The target was the pyridoxamine 5'-phosphate oxidase Alr4036 family FMN-binding domain-containing protein from Betaproteobacteria.

Target sequence: MNLVNFIDSAIKLIQRGVVDRKSFFRHPVLASTDEQNIFQRIVVMREFDFEKKSIVIFTDSKSQKVGQILNHPECSLLFWDPRKKLQISVQSKSHIEIDSSHYWSKINDRQQKDYTVNPPPKSEIKAHDDYEFSDQNRFTVINLTFKSMDVLQLSDQGHIRATHDFENNSQSWVSP

Starting minibinder sequence: SFFSSFFYDIDKNMSEKDRQNNIQRLRSWIENLEEYAKRAGGPPAQEILAYLREKLEELESMQ

A model of the two together, with the target as the first chain:
């Protein structure tokens, strides 16, 4: 096992998560902060840009993660494949797309409804179904560019761990 | 610059429907930031808010 191939394999597995609906890497955990607390939720990886090493996610413009990211763009992503026993932890920097028209036109009518719901995400409601679809469009596109990656492969034959810095293009084996 | 490093500029050929949708998104982001201080114990970065307001004015003026 050489270091370059180990890191490259991890990146290619993330990339495959976009097209393979059975991939566990399609649904990473995203961590964001308001500088007092750290918040986490599962997101759907919609696109992967191999040249920029970035992913795209969709969300509601009134969600708390959007306010957090607008004010503090550094986020963390956690990918976990329980069958491969492979964990990939990513430090990233977020960018919100001002013009989301390109992505909006590509999602179907049913998906579009998810971004029109009143009241906004996490608002208290009296019953589980006390919400409605509106003509508001709160569709928001977030780009997350990888800054560094920590790859941990668990194995009965011995764990393997490596890091990659995308800004310096440097990588190292590290103790698991 | 942290908003613009990976995004395309606003397309001047944008349809009226897309323009209205982008206006709604910008208003929602601004409202989100204005409410941020209630949860986070501090104000949002004023340069971010100013940038979003400038972009909103740009879209509103494209009539």
């Amino acid at each position: 096992m050489n270091l370059v191939n180990f890191i490259d394999s991890a990146i290619k597995l993330i990339q495959r998560g976009v097209v393979d609906r059975k991939s566990f890497f399609r649904h990473p955990v995203l961590a964001s902060t308001d500088e007092q607390n750290i918040f986490q939720r599962i997101v759907v990886m919609r696109e992967f840009d191999f040249e920029k090493k970035s992913i795209v996610i969709f969300t509601d413009s009134k969600s708390q993660k959007v306010g957090q990211i607008l004010n503090h763009p550094e986020c963390s992503l956690l990918f976990w494949d329980p069958r491969k026993k492979l964990q990939i932890s990513v430090q990233s920097k977020s960018h919100i797309e001002i013009d989301s028209s390109h992505y909006w036109s590509k999602i179907n009518d049913r998906q579009q409804k998810d971004y029109t719901v009143n009241p906004p995400p996490k608002s208290e409601i009296k019953a589980h179904d006390d919400y409605e679809f509106s003509d508001q469009n709160r569709f928001t596109v977030i780009n997350l560019t990888f800054k560094s990656m920590d790859v941990l492969q668990l194995s009965d034959q011995g764990h393997i761990r490596a890091t990659h810095d995308f800004e310096n293009n440097s990588q190292s084996w590290v103790s698991p | 610059s942290f908003f613009s490093s990976f995004f395309y500029d606003i397309d001047k050929n944008m349809s009226e429907k897309d323009r209205q949708n982008n206006i709604q998104r910008l208003r929602s982001w601004i409202e989100n930031l204005e409410e941020y201080a209630k949860r986070a114990g501090g104000p949002p970065a004023q340069e971010i808010l100013a940038y979003l307001r400038e972009k909103l004015e740009e879209l509103e003026s494209m009539q």

All structures and binding outcomes described here were predicted from models of the binder with its target, rather than measured.

In the first trial, F6L, Y8S and I48V yielded a binder predicted to grip the target more firmly than the starting design. The binder's Y8 had made no stable contact, and F6 had only grazed target H95. Now L6 and S8 both formed backbone-to-backbone hydrogen bonds with target I96, and S8 also engaged target H95, E97 and I98. V48, in the third helix, kept the contact with target L70. Smaller side chains may have let the binder's backbone approach the target strand, although no substitution was tested alone. All three were carried forward in the running best.

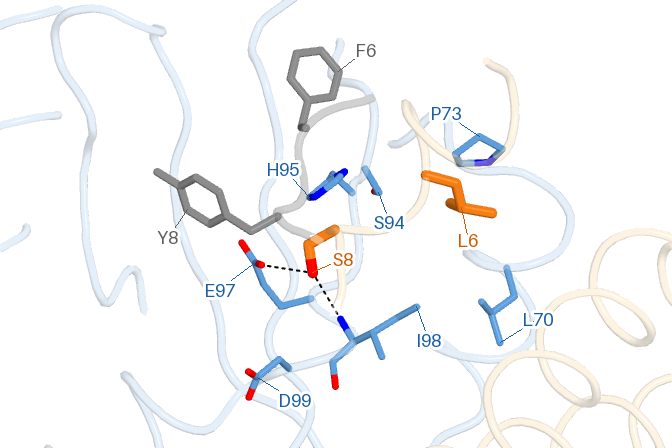
F6L and Y8S near target H95, E97 and I98, with old side chains in gray, new ones in orange and target residues in blue. Dashes in these pictures mark polar contacts in a single prediction; the text counts only contacts that most of the models share.

When Q24L and G41E were made, predicted binding was far poorer. In the binder's second helix, Q24 had hydrogen-bonded to the backbone of target N137; leucine, with no polar side-chain group, rested against target Q136 instead. The loop residue E41 found no lasting partner. The lost bond probably contributed, but glycine's conformational freedom may also have mattered.

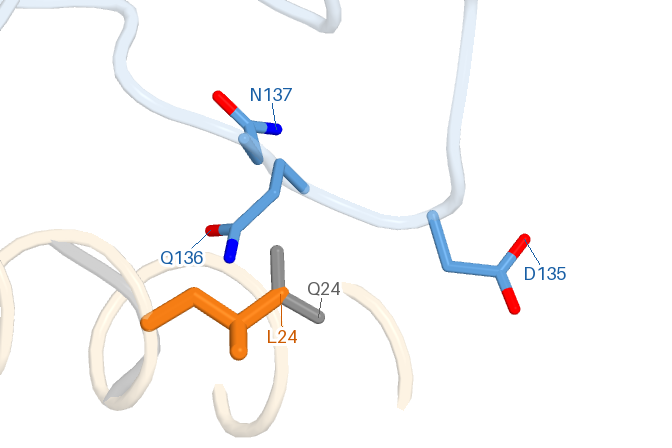
Q24L beside target D135, Q136 and N137.

With M14Y and W29R engineered into the binder, the target was expected to find it a much looser partner. The binder's M14 had been peripheral, whereas W29 had lain against target S61, I96, I98 and T140, hydrogen-bonding to the last. The variant could not be placed reliably. Putting a charge into this partly nonpolar site was a plausible cause.

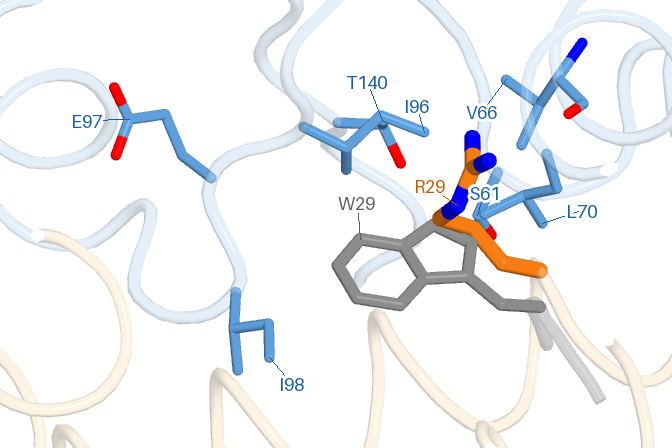
W29R, laid onto the earlier pose, among target S61, L70, I96, I98 and T140.

Upon R25E, S28Q and N32D, the complex was predicted to form far less readily. All three second-helix residues had donated or accepted hydrogen bonds: R25 with target N137 and the F139 backbone, S28 with target S61, and N32 with the target backbone at S61 and S63. No dependable pose emerged. Carboxylates cannot donate to backbone carbonyls, which may explain part of the loss.

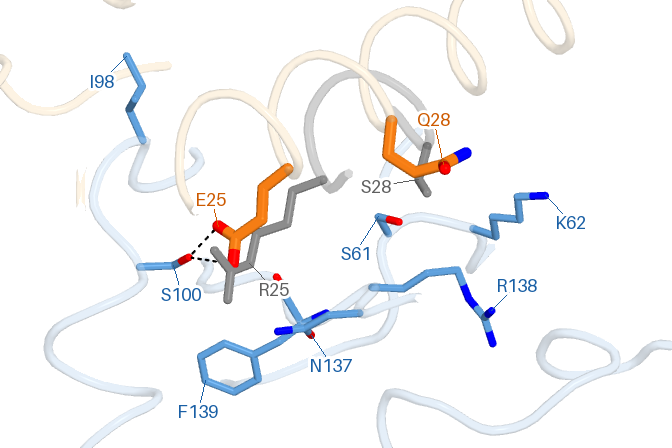
R25E and S28Q near target S61, K62, N137 and F139.

N32Y and L33Q gave a binder that, in the model, held the target less firmly than the running best. Y32 leaned on target G67, giving up the asparagine's bonds to the target backbone. Q33 traded leucine's nonpolar contact with target L70 for a hydrogen bond to target N71. The new interactions apparently did not repay those surrendered.

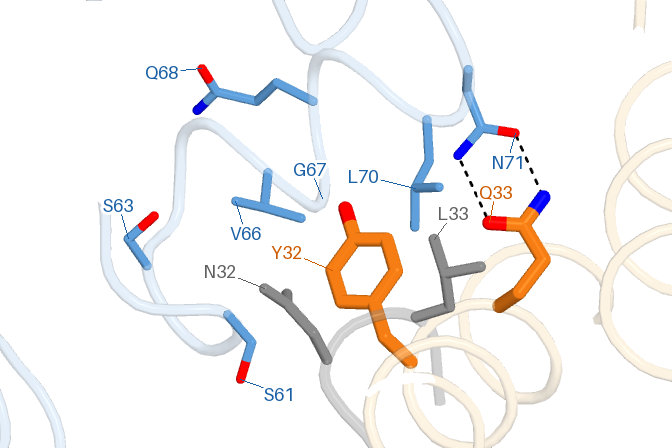
N32Y and L33Q near target S61, G67, L70 and N71.

With R25F and Y51T, binding was computed to be poorer. The binder's F25 fitted against target S100, S101, N137 and F139, but its ring could not reproduce the arginine's hydrogen bonds, and binder N21 lost hold of target N137. Position 51 had scarcely reached the target to begin with. The result suggested that filling the space at position 25 was not enough.

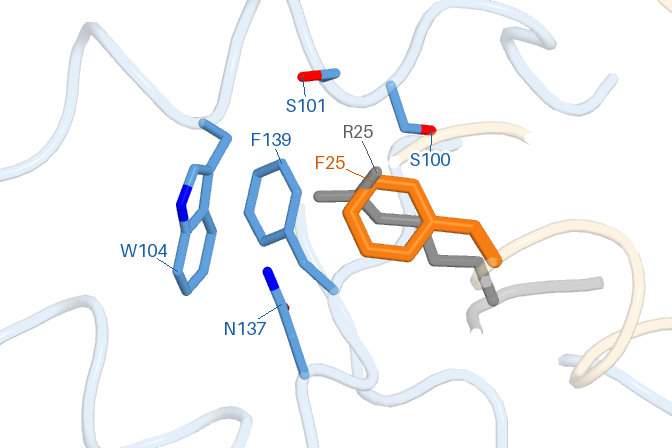
R25F among target S100, S101, N137 and F139.

Once L6Y, S8Y and N32D were introduced, the target was predicted to find the binder a looser partner. The pose shifted, positions 6 and 8 lost their backbone pairing with target I96, and binder F7 left target L70, I96 and I98. Y8 lay instead against target E97, H102 and Y103, while D32 exchanged its backbone partners for a salt bridge with target K62. Two bulky rings may have been hard to fit beside the target strand.

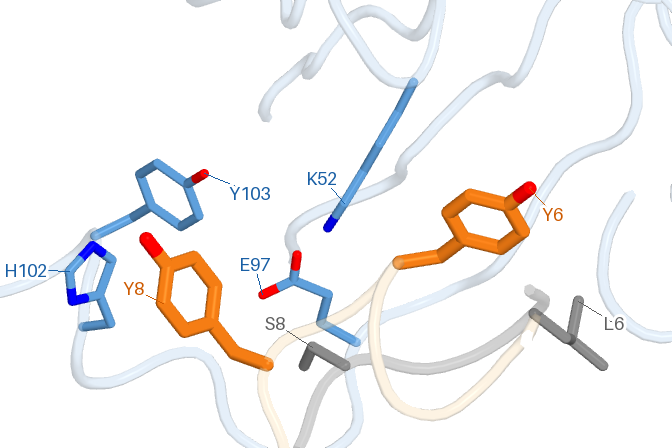
S8Y and L6Y near target K52, E97, H102 and Y103, with the old binder laid onto the new pose.

After D11L, Y36R and K55R, the modeled complex formed much less readily. L11 removed a like-charge encounter with target D99, and R55 made no sustained contact. In the second helix, Y36 had touched target D34, G67 and N71 and bonded to the D34 backbone; arginine retained only the G67 contact. The binder's L6 and F7 also lost interactions. Removing the tyrosine was the likeliest cause, though it was not isolated.

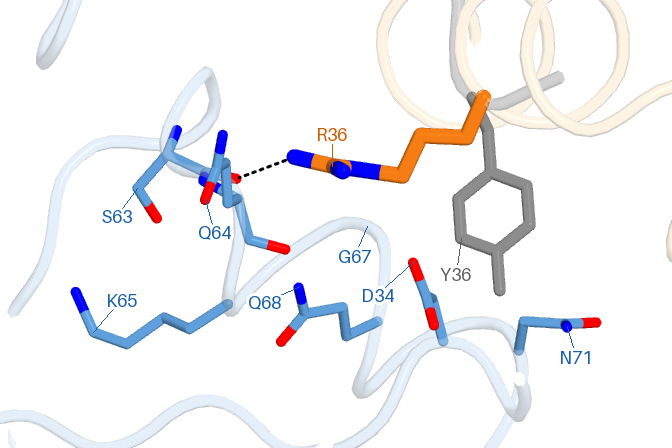
Y36R near target D34, G67 and N71.

N21T and A45N produced a binder with a weaker predicted grip than the running best. In the second helix, T21 still touched target N137 but no longer hydrogen-bonded to it. Binder position 45 kept its bond to target N71, which was made through the main chain. Threonine's shorter reach therefore seemed the more probable cost.

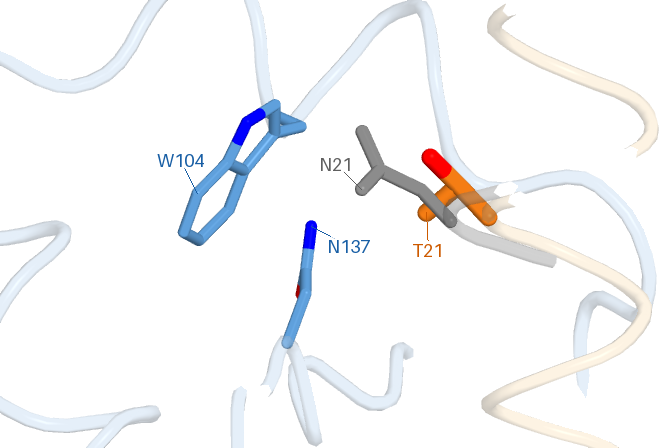
N21T beside target W104 and N137.

When S5T, Q24S and S28E were made, the expected binding was far poorer. The binder's S5 had only brushed the target strand, while Q24 and S28 had hydrogen-bonded to target N137 and S61, respectively. Disturbing both second-helix bonds at once may have been responsible, but the variant's placement was too uncertain to show this.

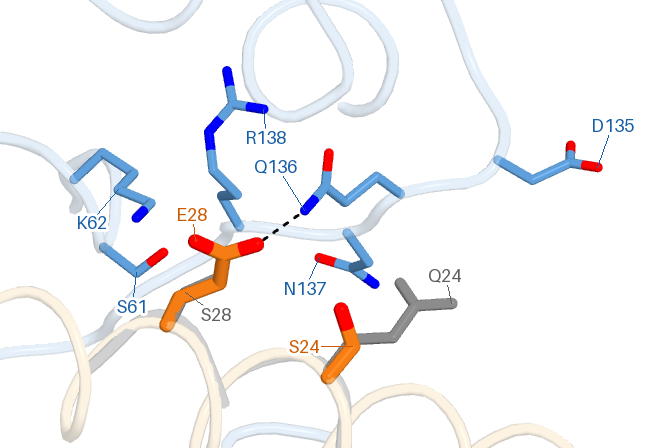
S28E and Q24S near target S61, K62, N137 and R138.

With A45S and Y51W built in, the target was predicted to find the binder an essentially unchanged partner. In the third helix, S45 preserved the main-chain bond to target N71, and the larger ring of W51 settled on target I98, which the tyrosine had hardly reached. The added contact brought no evident gain, and neither substitution was kept.

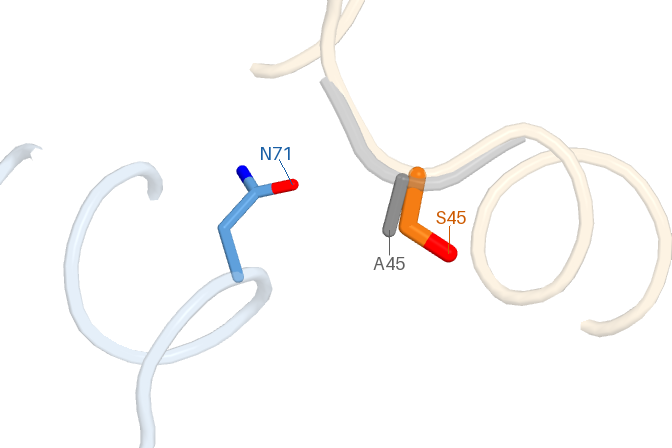
A45S beside target N71.

Upon L6Y and R39F, the complex was computed to form less readily. The binder's Y6 kept its backbone bond with target I96 and reached target P73 and K93, but neighboring S8 lost its bond to target H95. F39 gave up the arginine's contact with target Q64. Either crowding at the strand or the loss on the second helix could have accounted for the decline.

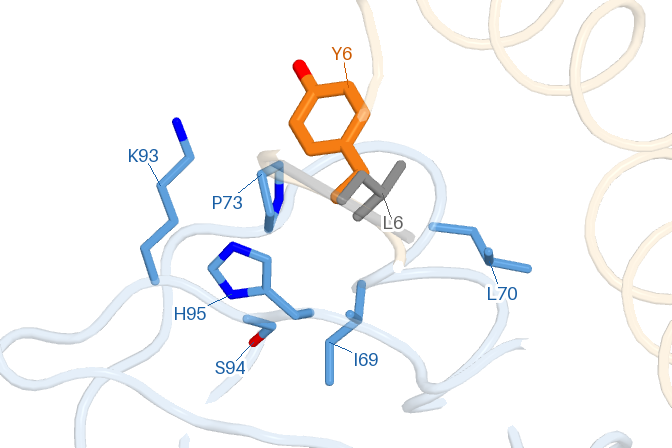
L6Y near target P73, K93 and H95.

L6M, Q24L and K55I yielded a binder expected to hold the target less firmly. M6 maintained the pairing with target I96, and I55 gained a nonpolar contact with target I98. L24 again lacked the hydrogen bond to the backbone of target N137. The recurrence pointed toward a role for the glutamine's amide, without separating it from the other substitutions.

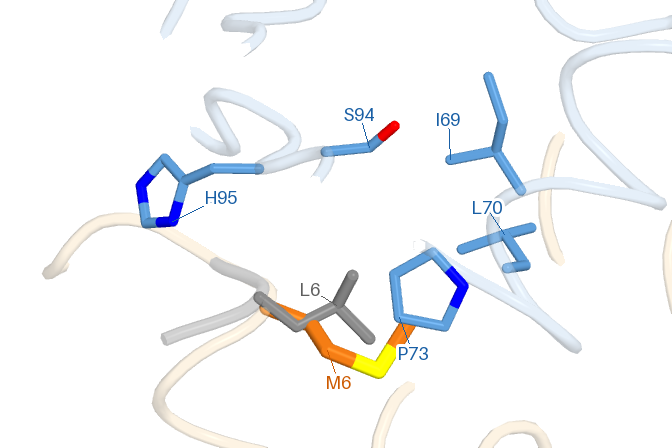
L6M near target L70, P73 and H95.

With S4N and V48F, predicted binding was much poorer. The binder's S4 had been at the fringe of the interface, while V48 had sat directly against target L70. The variant had no trustworthy pose. Since both isoleucine and valine had been accommodated at position 48, a rigid aromatic ring was probably too large for the space.

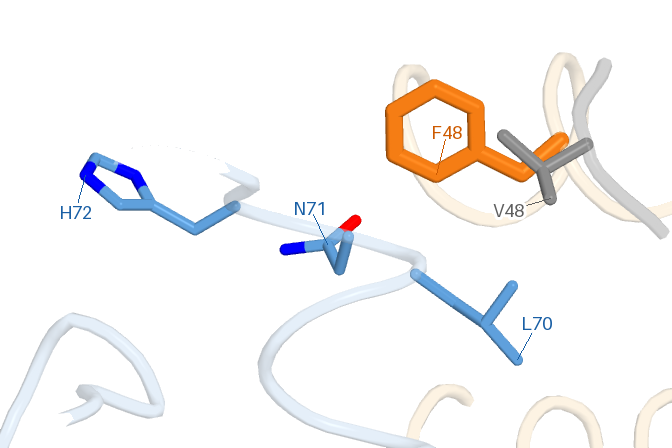
V48F beside target L70, N71 and H72.

Engineering N32D and R39I into the binder made it a far looser partner in the prediction. N32 had bonded to the target backbone at S61 and S63, and R39 had rested on target Q64; their replacements could not be positioned with confidence. Aspartate keeps asparagine's shape but lacks its hydrogen-bond donor, a likely handicap, although the change at position 39 may have added to the damage.

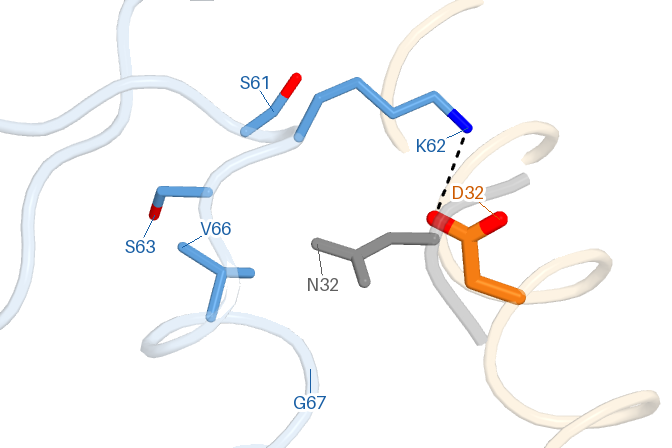
N32D near target S61, K62 and S63.

Following D18T, S28E and N32Q, the modeled complex formed less readily. E28 hydrogen-bonded to target S61 and Q136, and Q32 to the target backbone at S61 and G67. However, T18 lost the bond to target S101, and binder N21, N22 and Q24 also lost hydrogen bonds. The longer side chains may have satisfied local partners while unsettling the rest of the second helix.

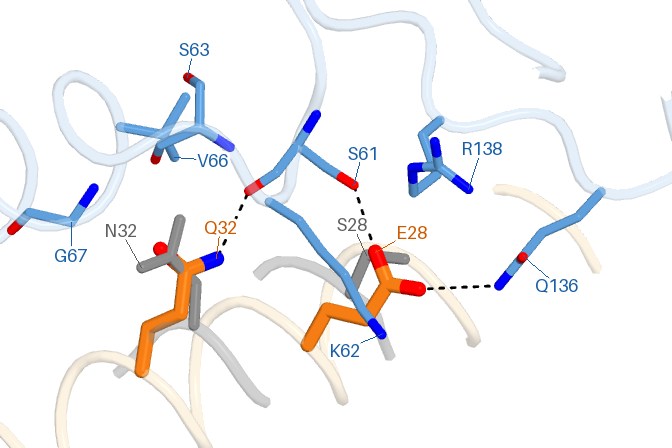
N32Q and S28E near target S61, K62, G67 and Q136.

E35D and P44R gave a binder predicted to grip the target more firmly than the running best. In the third helix, P44 had only skimmed target N71, whereas R44 lay against it and hydrogen-bonded to its backbone. D35 had no persistent contact. Elsewhere, binder Y36 gained a bond to target N71, and binder F2 and L6 gained contacts with target P73 and I96, though binder D18 lost its bond to target S101. Arginine's reach and donor groups offered the readiest explanation, but the substitutions were tested only together. Both were carried forward.

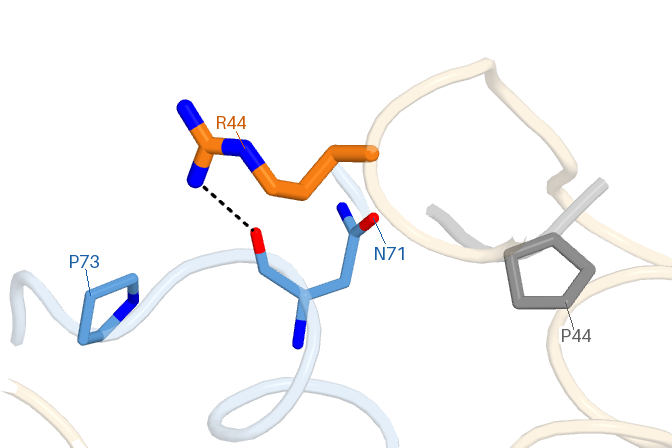
P44R beside target N71 and P73, with the old binder laid onto the new pose.

When W29I and L33A were made, predicted binding was comparable to that of the new running best. The binder's I29 touched only target S61, giving up target L70, I96, I98 and T140, and A33 scarcely reached target L70. Binder L6 picked up a contact with that leucine, but the contacts did not explain why so much could be removed at so little cost. Neither substitution was retained.

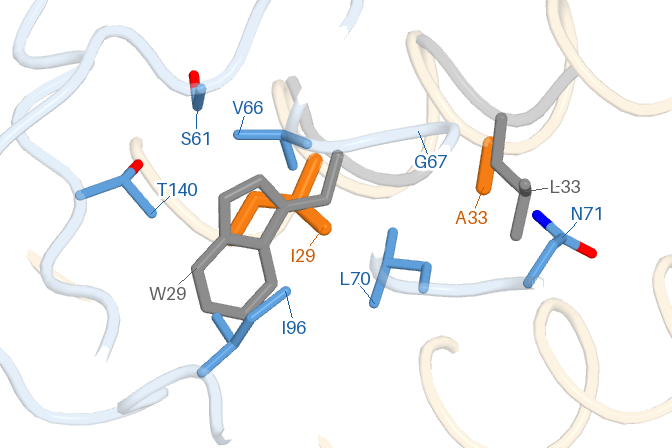
W29I and L33A near target S61, L70, I96 and T140.

The best design overall carried F6L, Y8S, E35D, P44R and I48V. It was predicted to bind far better than the starting design, and its interface was modeled with confidence.

Final sequence: SFFSSLFSDIDKNMSEKDRQNNIQRLRSWIENLEDYAKRAGGPRAQEVLAYLREKLEELESMQ

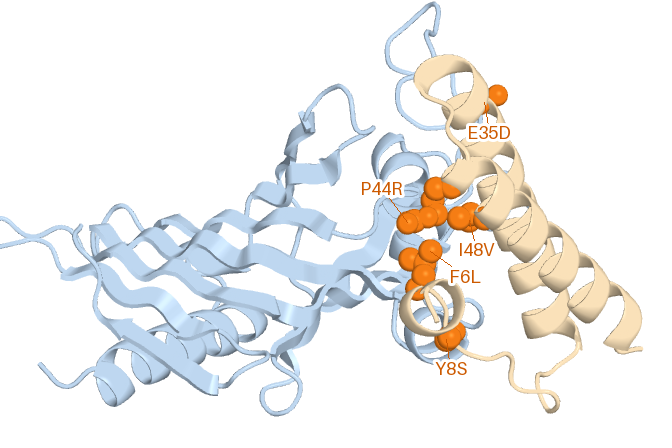
The final complex, with the target in pale blue, the binder in pale orange and side chains that differ from the start as orange spheres.

Taken together, the predictions favored a binder whose backbone paired with the target strand at I96, with leucine at binder position 6, a small serine at 8, and F7 between them covering target L70, I96 and I98. Along the second helix they favored polar side chains of suitable length and donor capacity: N21, Q24 and R25 facing target N137 and F139, and S28 and N32 facing the target loop from S61 to S63. Around target L70 and N71, the preferred binder residues were an aromatic Y36, a long donor in R44 and a compact aliphatic V48. Binder position 29 accepted tryptophan or, alongside L33A, isoleucine, suggesting that nonpolar character mattered more there than size.

The predictions disfavored designs with arginine at binder position 29 or 36, acidic residues at 25, 28 or 32, longer side chains at 28 or 32, or aromatic rings at 6, 8, 25 or 48. Because substitutions always came in groups, each of these preferences remained an inference. Most consistently, the predictions favored keeping and adding hydrogen bonds to the target's backbone over trading them for extra side-chain contact.